Mutations in a minibinder against a Paenibacillus STAS domain protein

The starting design was a 63-residue minibinder that laid two helices against a STAS domain-containing protein from Paenibacillus. All structures and binding effects here came from computation, not experiment.

Target sequence: MEHPFSMDIRYTEDAVLLDLQGELNKPAEAVLLGHHPWEEGLQGGRLCLVLNLQDINYINSAGMALLIRLARAGKKGKYHTFAYGVSEHYQKLFRMVGLTEYMMIYPEEQAVKERIAALREASSKDELS

Starting binder: QEEEEEERKLAEMLLGFLEELLEELEEIRREDEEEEDEEEKEELALIIRILKNAIRLIRKYLQ

Structure prediction before any mutation:
């Protein structure tokens, strides 16, 4: 039985957060990539994209390719891409296929928020040199 | 004996997944032929090369 893909979007000052549910597969590609031209930058000029994978229960090969497409779009769009809620099984698979070169994995949303805050603070200090 | 057969089944499932992923990535590479950014092309080519090496090693294990 399939679990259809769905997505909700949230915004903070620095980030676009995507709450993903269901299966990451070929149909999910149309929904996610069709929502926004991700390679052109994020909504409102934000610099961080955060993927919440907590409620993704299955990722097939097309879904993995979709994540690779999205992470590469972030490089083109010059923003950071983060993920959380990734099971140990999928974390190992992400490393094996090289996805972690494009996407930073954190255990939970709070850890991502703290990383984003640290990046913002480091940028502010560099302005004085 | 039974543990070894389960390990082989898992390796076969992983091999199938990686082979299908390789097909998907080769399609992305073909789409990228119009892309002028050589760094992005080289990065995808590296991912594909790593994936092909993993597939080769798993096939050798199953041989």

On the binder's first helix, Leu14, Phe17, Leu18, Leu21 and Leu25 covered a nonpolar target patch including Met64, Ile68, Leu93, Met96 and Val97. Binder Glu24 paired with target Lys26, and acidic residues around the connecting loop met target Arg69, Arg72, Lys75 and Lys76.

The first mutant changed Leu14 to Phe and Glu31 to Gln. The leucine had rested on target Met96, and the glutamate had paired with target Arg69. Predicted affinity was far lower than for the start. Phe14 still reached Met96, but Gln31 made no lasting contact. The lost salt bridge may have mattered, though the two mutations were not separated.

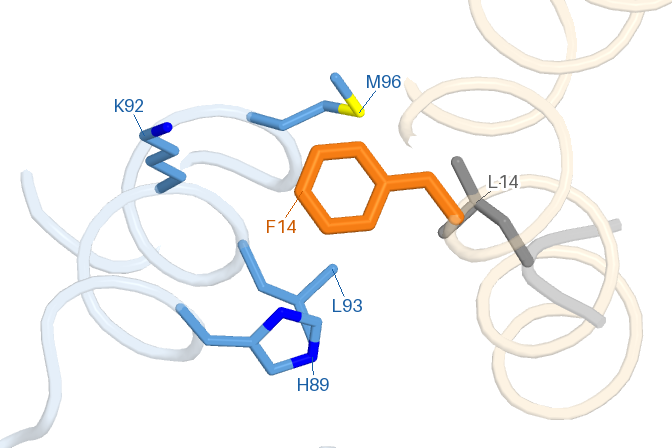
Leu14 to Phe near target His89, Lys92, Leu93 and Met96, with the old side chain gray, the new one orange and target residues blue. These views use one predicted model apiece and draw its polar contacts as dashes; the description keeps to bonds found in a majority of the models.

Phe17 to Leu came with Glu24 to Val. The ring had lain against target Asn60, Ser61, Met64 and Leu93, while Glu24 had met target Lys26, Ala62 and Ala65. This mutant ranked far lower. It could not be placed reliably on the target, so there were no new contacts to interpret.

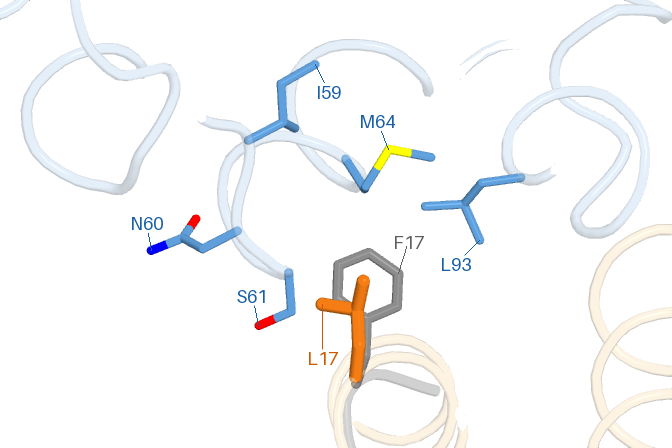
Phe17 to Leu beside target Ile59, Asn60, Ser61, Met64 and Leu93.

On the second helix, Ile47 to Phe was paired with Ala54 to Leu. Ile47 had touched target Tyr102, and Ala54 had no stable partner. The pair was predicted to be advantageous and became the running best. Phe47 spread across target Ile68, Arg72, Gly98 and Tyr102, and Leu54 reached target Met96. The larger side chains probably buried more surface, though neither could be credited alone.

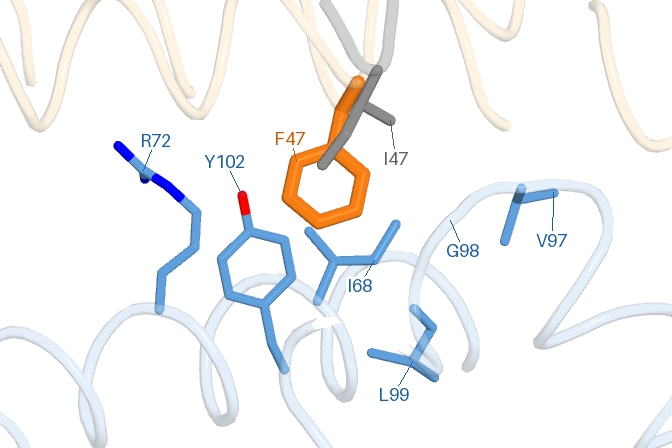
Ile47 to Phe among target Ile68, Arg72, Gly98 and Tyr102.

Leu18 to Glu altered a residue that now only grazed target Val97. The mutation was expected to hurt badly. Glu18 brushed target Met96 and Val97, so the likely cost was an unpaired charge partly shielded from water by nonpolar groups.

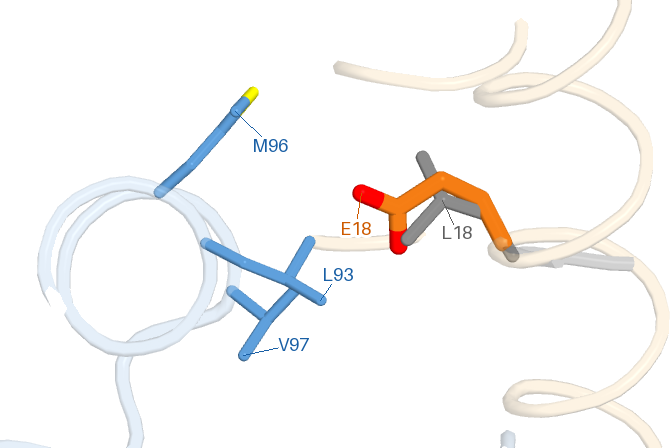
Leu18 to Glu near target Leu93, Met96 and Val97.

Glu20 to Lys and Glu40 to Lys reversed two charges. Glu20 had hydrogen-bonded to target Ser61; Glu40 had a salt bridge to target Lys76 and a backbone hydrogen bond to target Arg72. Predicted affinity was lower. Lys20 scarcely reached Ser61, while Lys40 kept the backbone bond but lost the bridge and put positive charge beside Arg72. Repulsion there plausibly contributed.

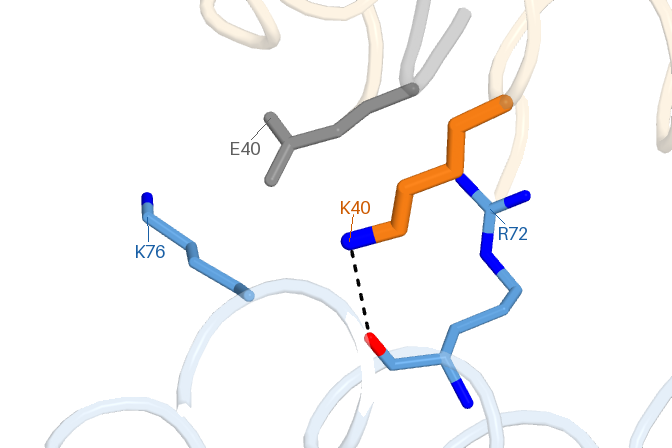
Glu40 to Lys beside target Arg72 and Lys76.

The next mutant combined Leu21 to Met, Glu24 to Gln and Leu44 to Gln. Leu21 had sat on target Ser61, Met64 and Ala65, Glu24 had paired with target Lys26, and Leu44 had leaned on target Arg72. The combination was predicted to be severely damaging. No dependable bound arrangement emerged, leaving the cause unresolved.

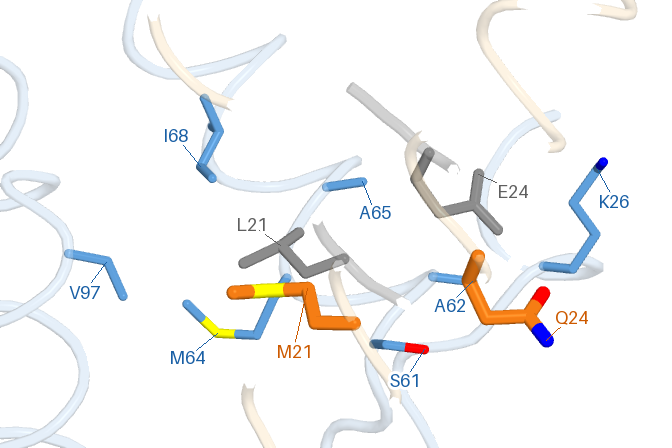
Leu21 to Met and Glu24 to Gln near target Lys26, Ser61, Met64 and Ala65.

Phe17 to Met and Glu24 to Ala replaced the ring lying on target Asn60, Ser61, Met64 and Leu93 and the acid paired with target Lys26. The mutant ranked far below the running best. Met17 kept Met64, Leu93 and a backbone bond to Ser61 but lost Asn60, and Ala24 merely skimmed target Ala65. Reduced packing and the missing salt bridge could both have contributed.

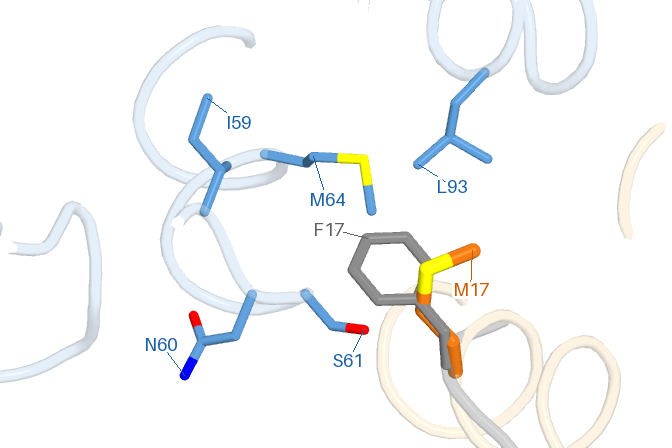
Phe17 to Met among target Asn60, Ser61, Met64 and Leu93.

Glu24 to Met was tried alone, at the position bridging to target Lys26 and resting on target Ala62 and Ala65. Predicted affinity was much lower. Methionine covered both alanines and added target Ser61, but could form no salt bridge, suggesting that packing did not replace the charge pair.

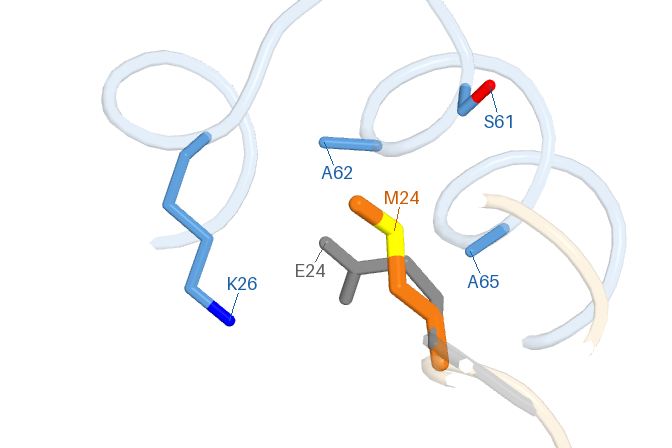
Glu24 to Met with target Lys26, Ser61, Ala62 and Ala65.

Glu24 to Lys gave the same partner of target Lys26 a positive charge. It was expected to hurt greatly. Lys24 lay against target Ser61, Ala62 and Ala65, as methionine had, again without the bridge. Every replacement of Glu24, alone or in company, fitted a need for negative charge here.

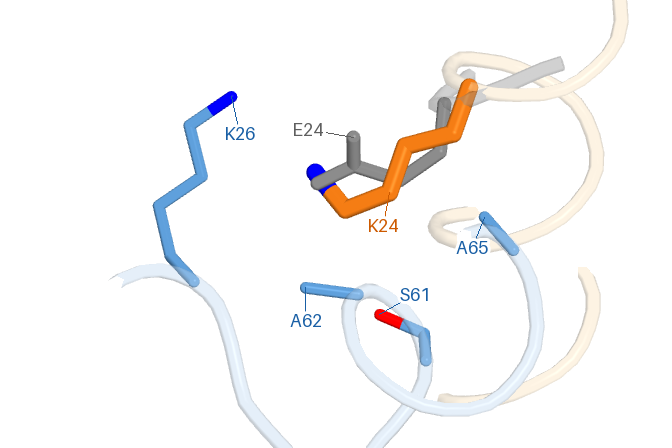
Glu24 to Lys with target Lys26, Ser61, Ala62 and Ala65.

Ile28 to Ala accompanied Glu35 to Asp. Ile28 had pressed against target Arg69, while Glu35, in the loop, had no persistent contact in the running best. This mutant ranked lower. Ala28 still touched Arg69 and Asp35 stayed free, but binder Glu31 and Asp32 lost their bridges to Arg69, and binder Glu36 its bridge to target Arg72. Either shorter side chain may have unsettled this network.

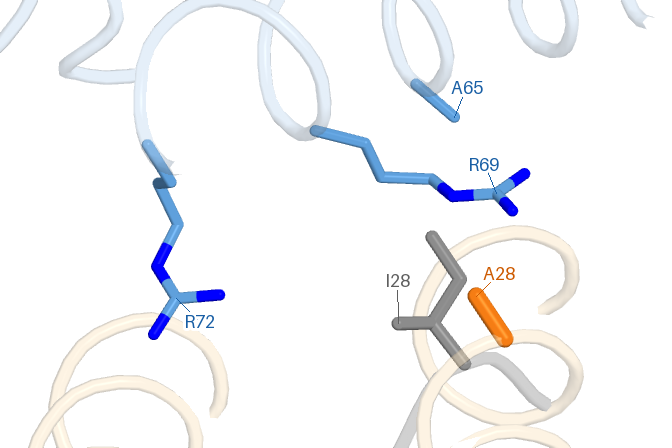
Ile28 to Ala near target Ala65, Arg69 and Arg72.

Leu25 to Ile moved the branch point of a side chain lying on target Ala65 and Ile68. The mutation was predicted to be damaging. Ile25 kept both contacts, but binder Phe47 and Glu36 lost target Arg72, and binder Asp32 switched to it from target Arg69. Side-chain shape may have influenced how the neighbors were seated.

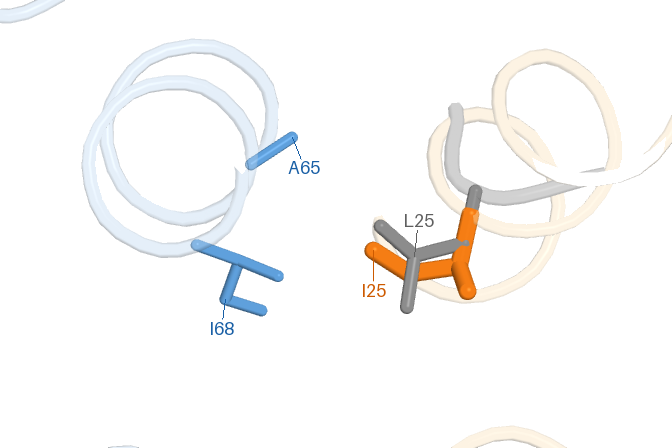
Leu25 to Ile beside target Ala65 and Ile68.

Leu10 to Tyr, Glu20 to Gly and Leu44 to Ile came together. Leu10 had no regular target partner, Glu20 had hydrogen-bonded to target Ser61, and Leu44 had touched target Arg72. Predicted affinity was higher, and all three entered the running best. Tyr10 reached target His89, Ile44 kept Arg72, and Gly20 gave up the hydrogen bond, while binder Leu21 gained a backbone bond to Ser61 and contact with target Val97. The new aromatic contact or a closer approach allowed by glycine could have explained the gain.

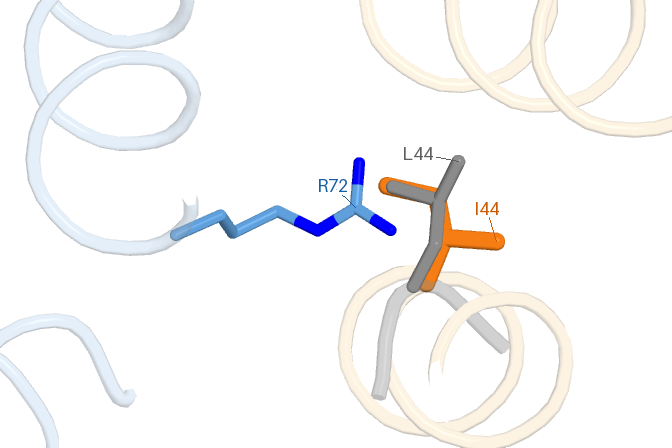
Leu44 to Ile beside target Arg72.

Tyr61 to Phe removed a hydroxyl from a binder residue with no sustained target contact. It was predicted to be tolerated, ranking about level, and was not kept. Phe61 also stayed off the target, which probably explained the indifference.

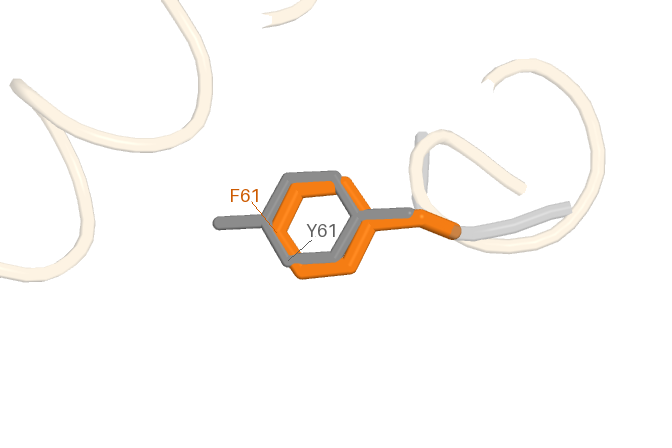
Binder Tyr61 to Phe, with no target residue near enough to draw.

Asp32 to Glu lengthened an acid then paired with target Arg72. This mutation was expected to help and was carried forward. Glu32 kept the bridge, while binder Glu43 gained packing against target Lys75 and binder Phe47 against target Val97. The extra methylene may have preserved the charge pair while letting the second helix settle.

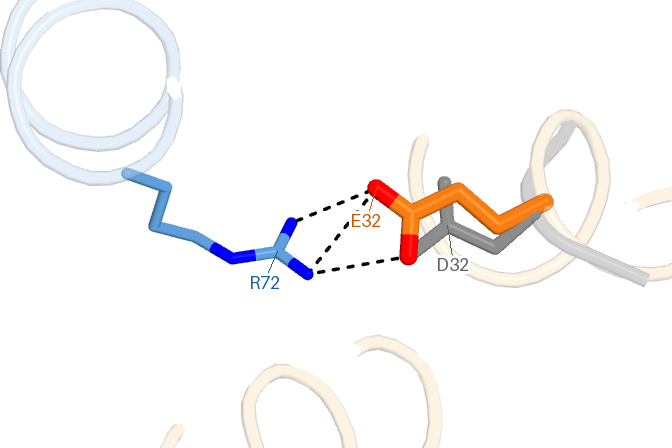
Asp32 to Glu beside target Arg72.

Gly16 to Asn added a side chain where the binder only brushed target Ser61. Predicted affinity was essentially unchanged, and the running best kept glycine. Asn16 made the same marginal contact, consistent with a position at the rim of the interface.

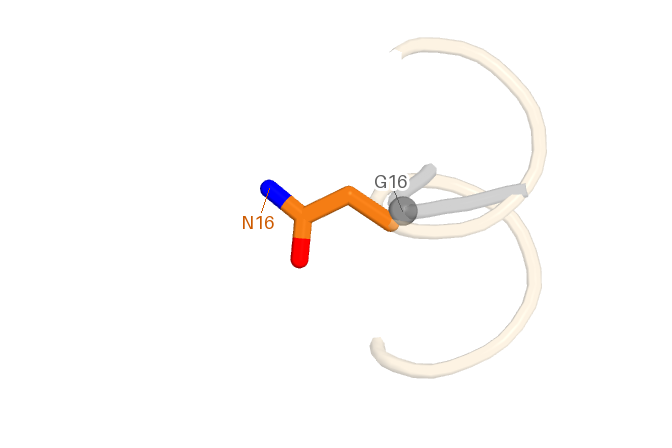
Gly16 to Asn, with no target residue near enough to draw.

Phe17 to Leu was then combined with Glu40 to Asp and Glu43 to Arg. Phe17 had covered target Asn60, Ser61, Met64 and Leu93; Glu40 had bridged to target Lys76, and Glu43 to target Arg72 and Lys75. The mutant ranked far lower. Leu17 no longer reached Met64 or Leu93, Asp40 paired with Lys75 instead, and Arg43 lost its bridges and placed like charge beside Lys75. Lost packing and repulsion were both plausible causes.

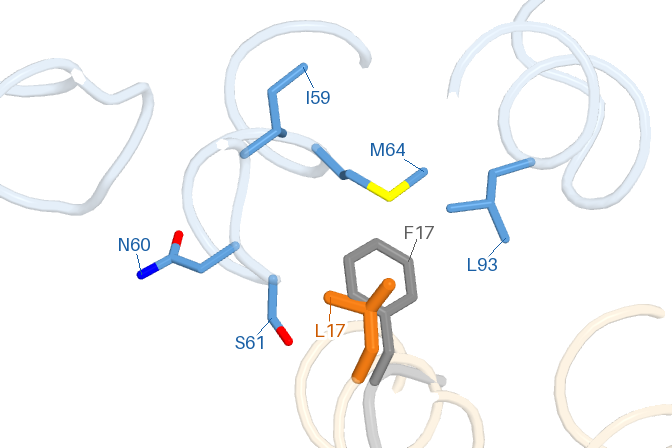
Phe17 to Leu among target Asn60, Ser61, Met64 and Leu93.

Leu25 to Phe enlarged a residue resting on target Ile68. Predicted affinity was far lower. The ring touched target Ala65 as well as Ile68, but binder Leu21 lost its backbone bond to target Ser61, and binder Glu31 and Glu32 lost their bridges to target Arg69 and Arg72. Together with the isoleucine result, this suggested a site fitted to leucine's shape, where a different one disturbed contacts along the helix.

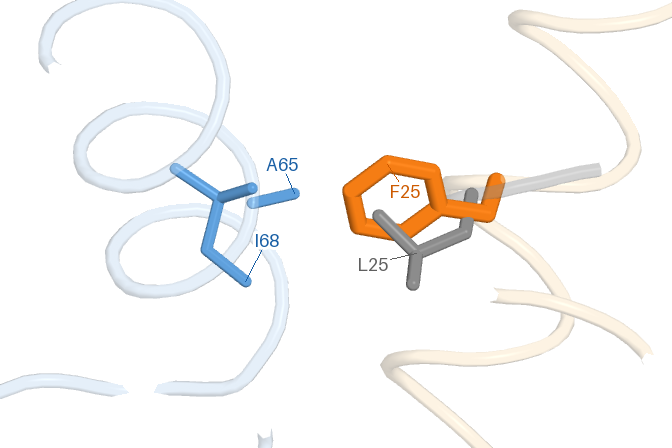
Leu25 to Phe beside target Ala65 and Ile68.

Leu54 to Val shortened a side chain touching target Met96. The mutant ranked about the same, and leucine stayed. Val54 still reached Met96, which apparently sufficed even though binder Ile50 and Leu51 lost contact with target Val97.

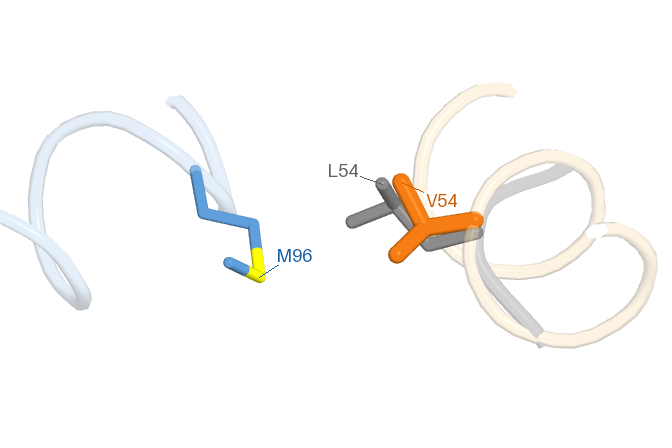
Leu54 to Val beside target Met96.

The best design overall carried Leu10 to Tyr, Glu20 to Gly, Asp32 to Glu, Leu44 to Ile, Ile47 to Phe and Ala54 to Leu. It ranked far higher than the start, with a confidently predicted interface.

Final binder: QEEEEEERKYAEMLLGFLEGLLEELEEIRREEEEEEDEEEKEEIALFIRILKNLIRLIRKYLQ

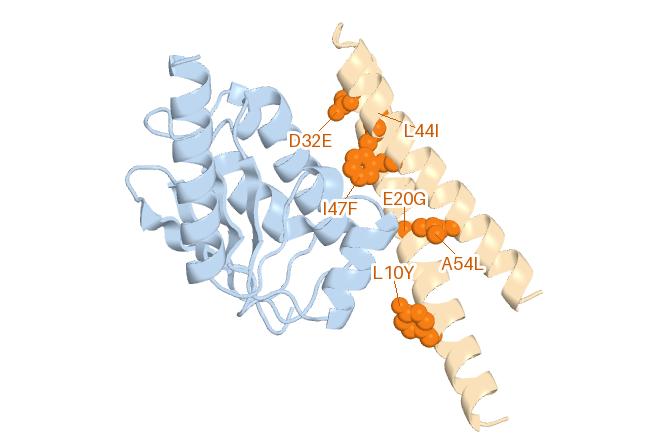
The whole final complex, with the target pale blue, the binder pale orange and side chains that differ from the start as orange spheres.

The predictions favored a binder with a fitted nonpolar center flanked by acids. In the center, binder Phe17 covered target Met64 and Leu93, Leu21 met target Met64, Ala65 and Val97, Leu25 sat on target Ile68, and Phe47 spanned target Ile68, Val97 and Tyr102. Binder Leu14 and either leucine or valine at 54 covered target Met96, and binder Tyr10 met target His89. Support for the aromatics at 10, 17 and 47 came only from combined mutations.

Around that center, single mutations supported glutamate at binder position 24 for target Lys26, and glutamate over aspartate at 32 for target Arg72. Binder glutamates at 31, 39, 40 and 43 served the target's basic stretch from Arg69 to Lys76. The predictions disfavored removing the acid at 24, introducing one at 18, and putting isoleucine or phenylalanine at 25. Less certainly, they also disfavored losing the ring at 17 or placing positive charge at 40 or 43.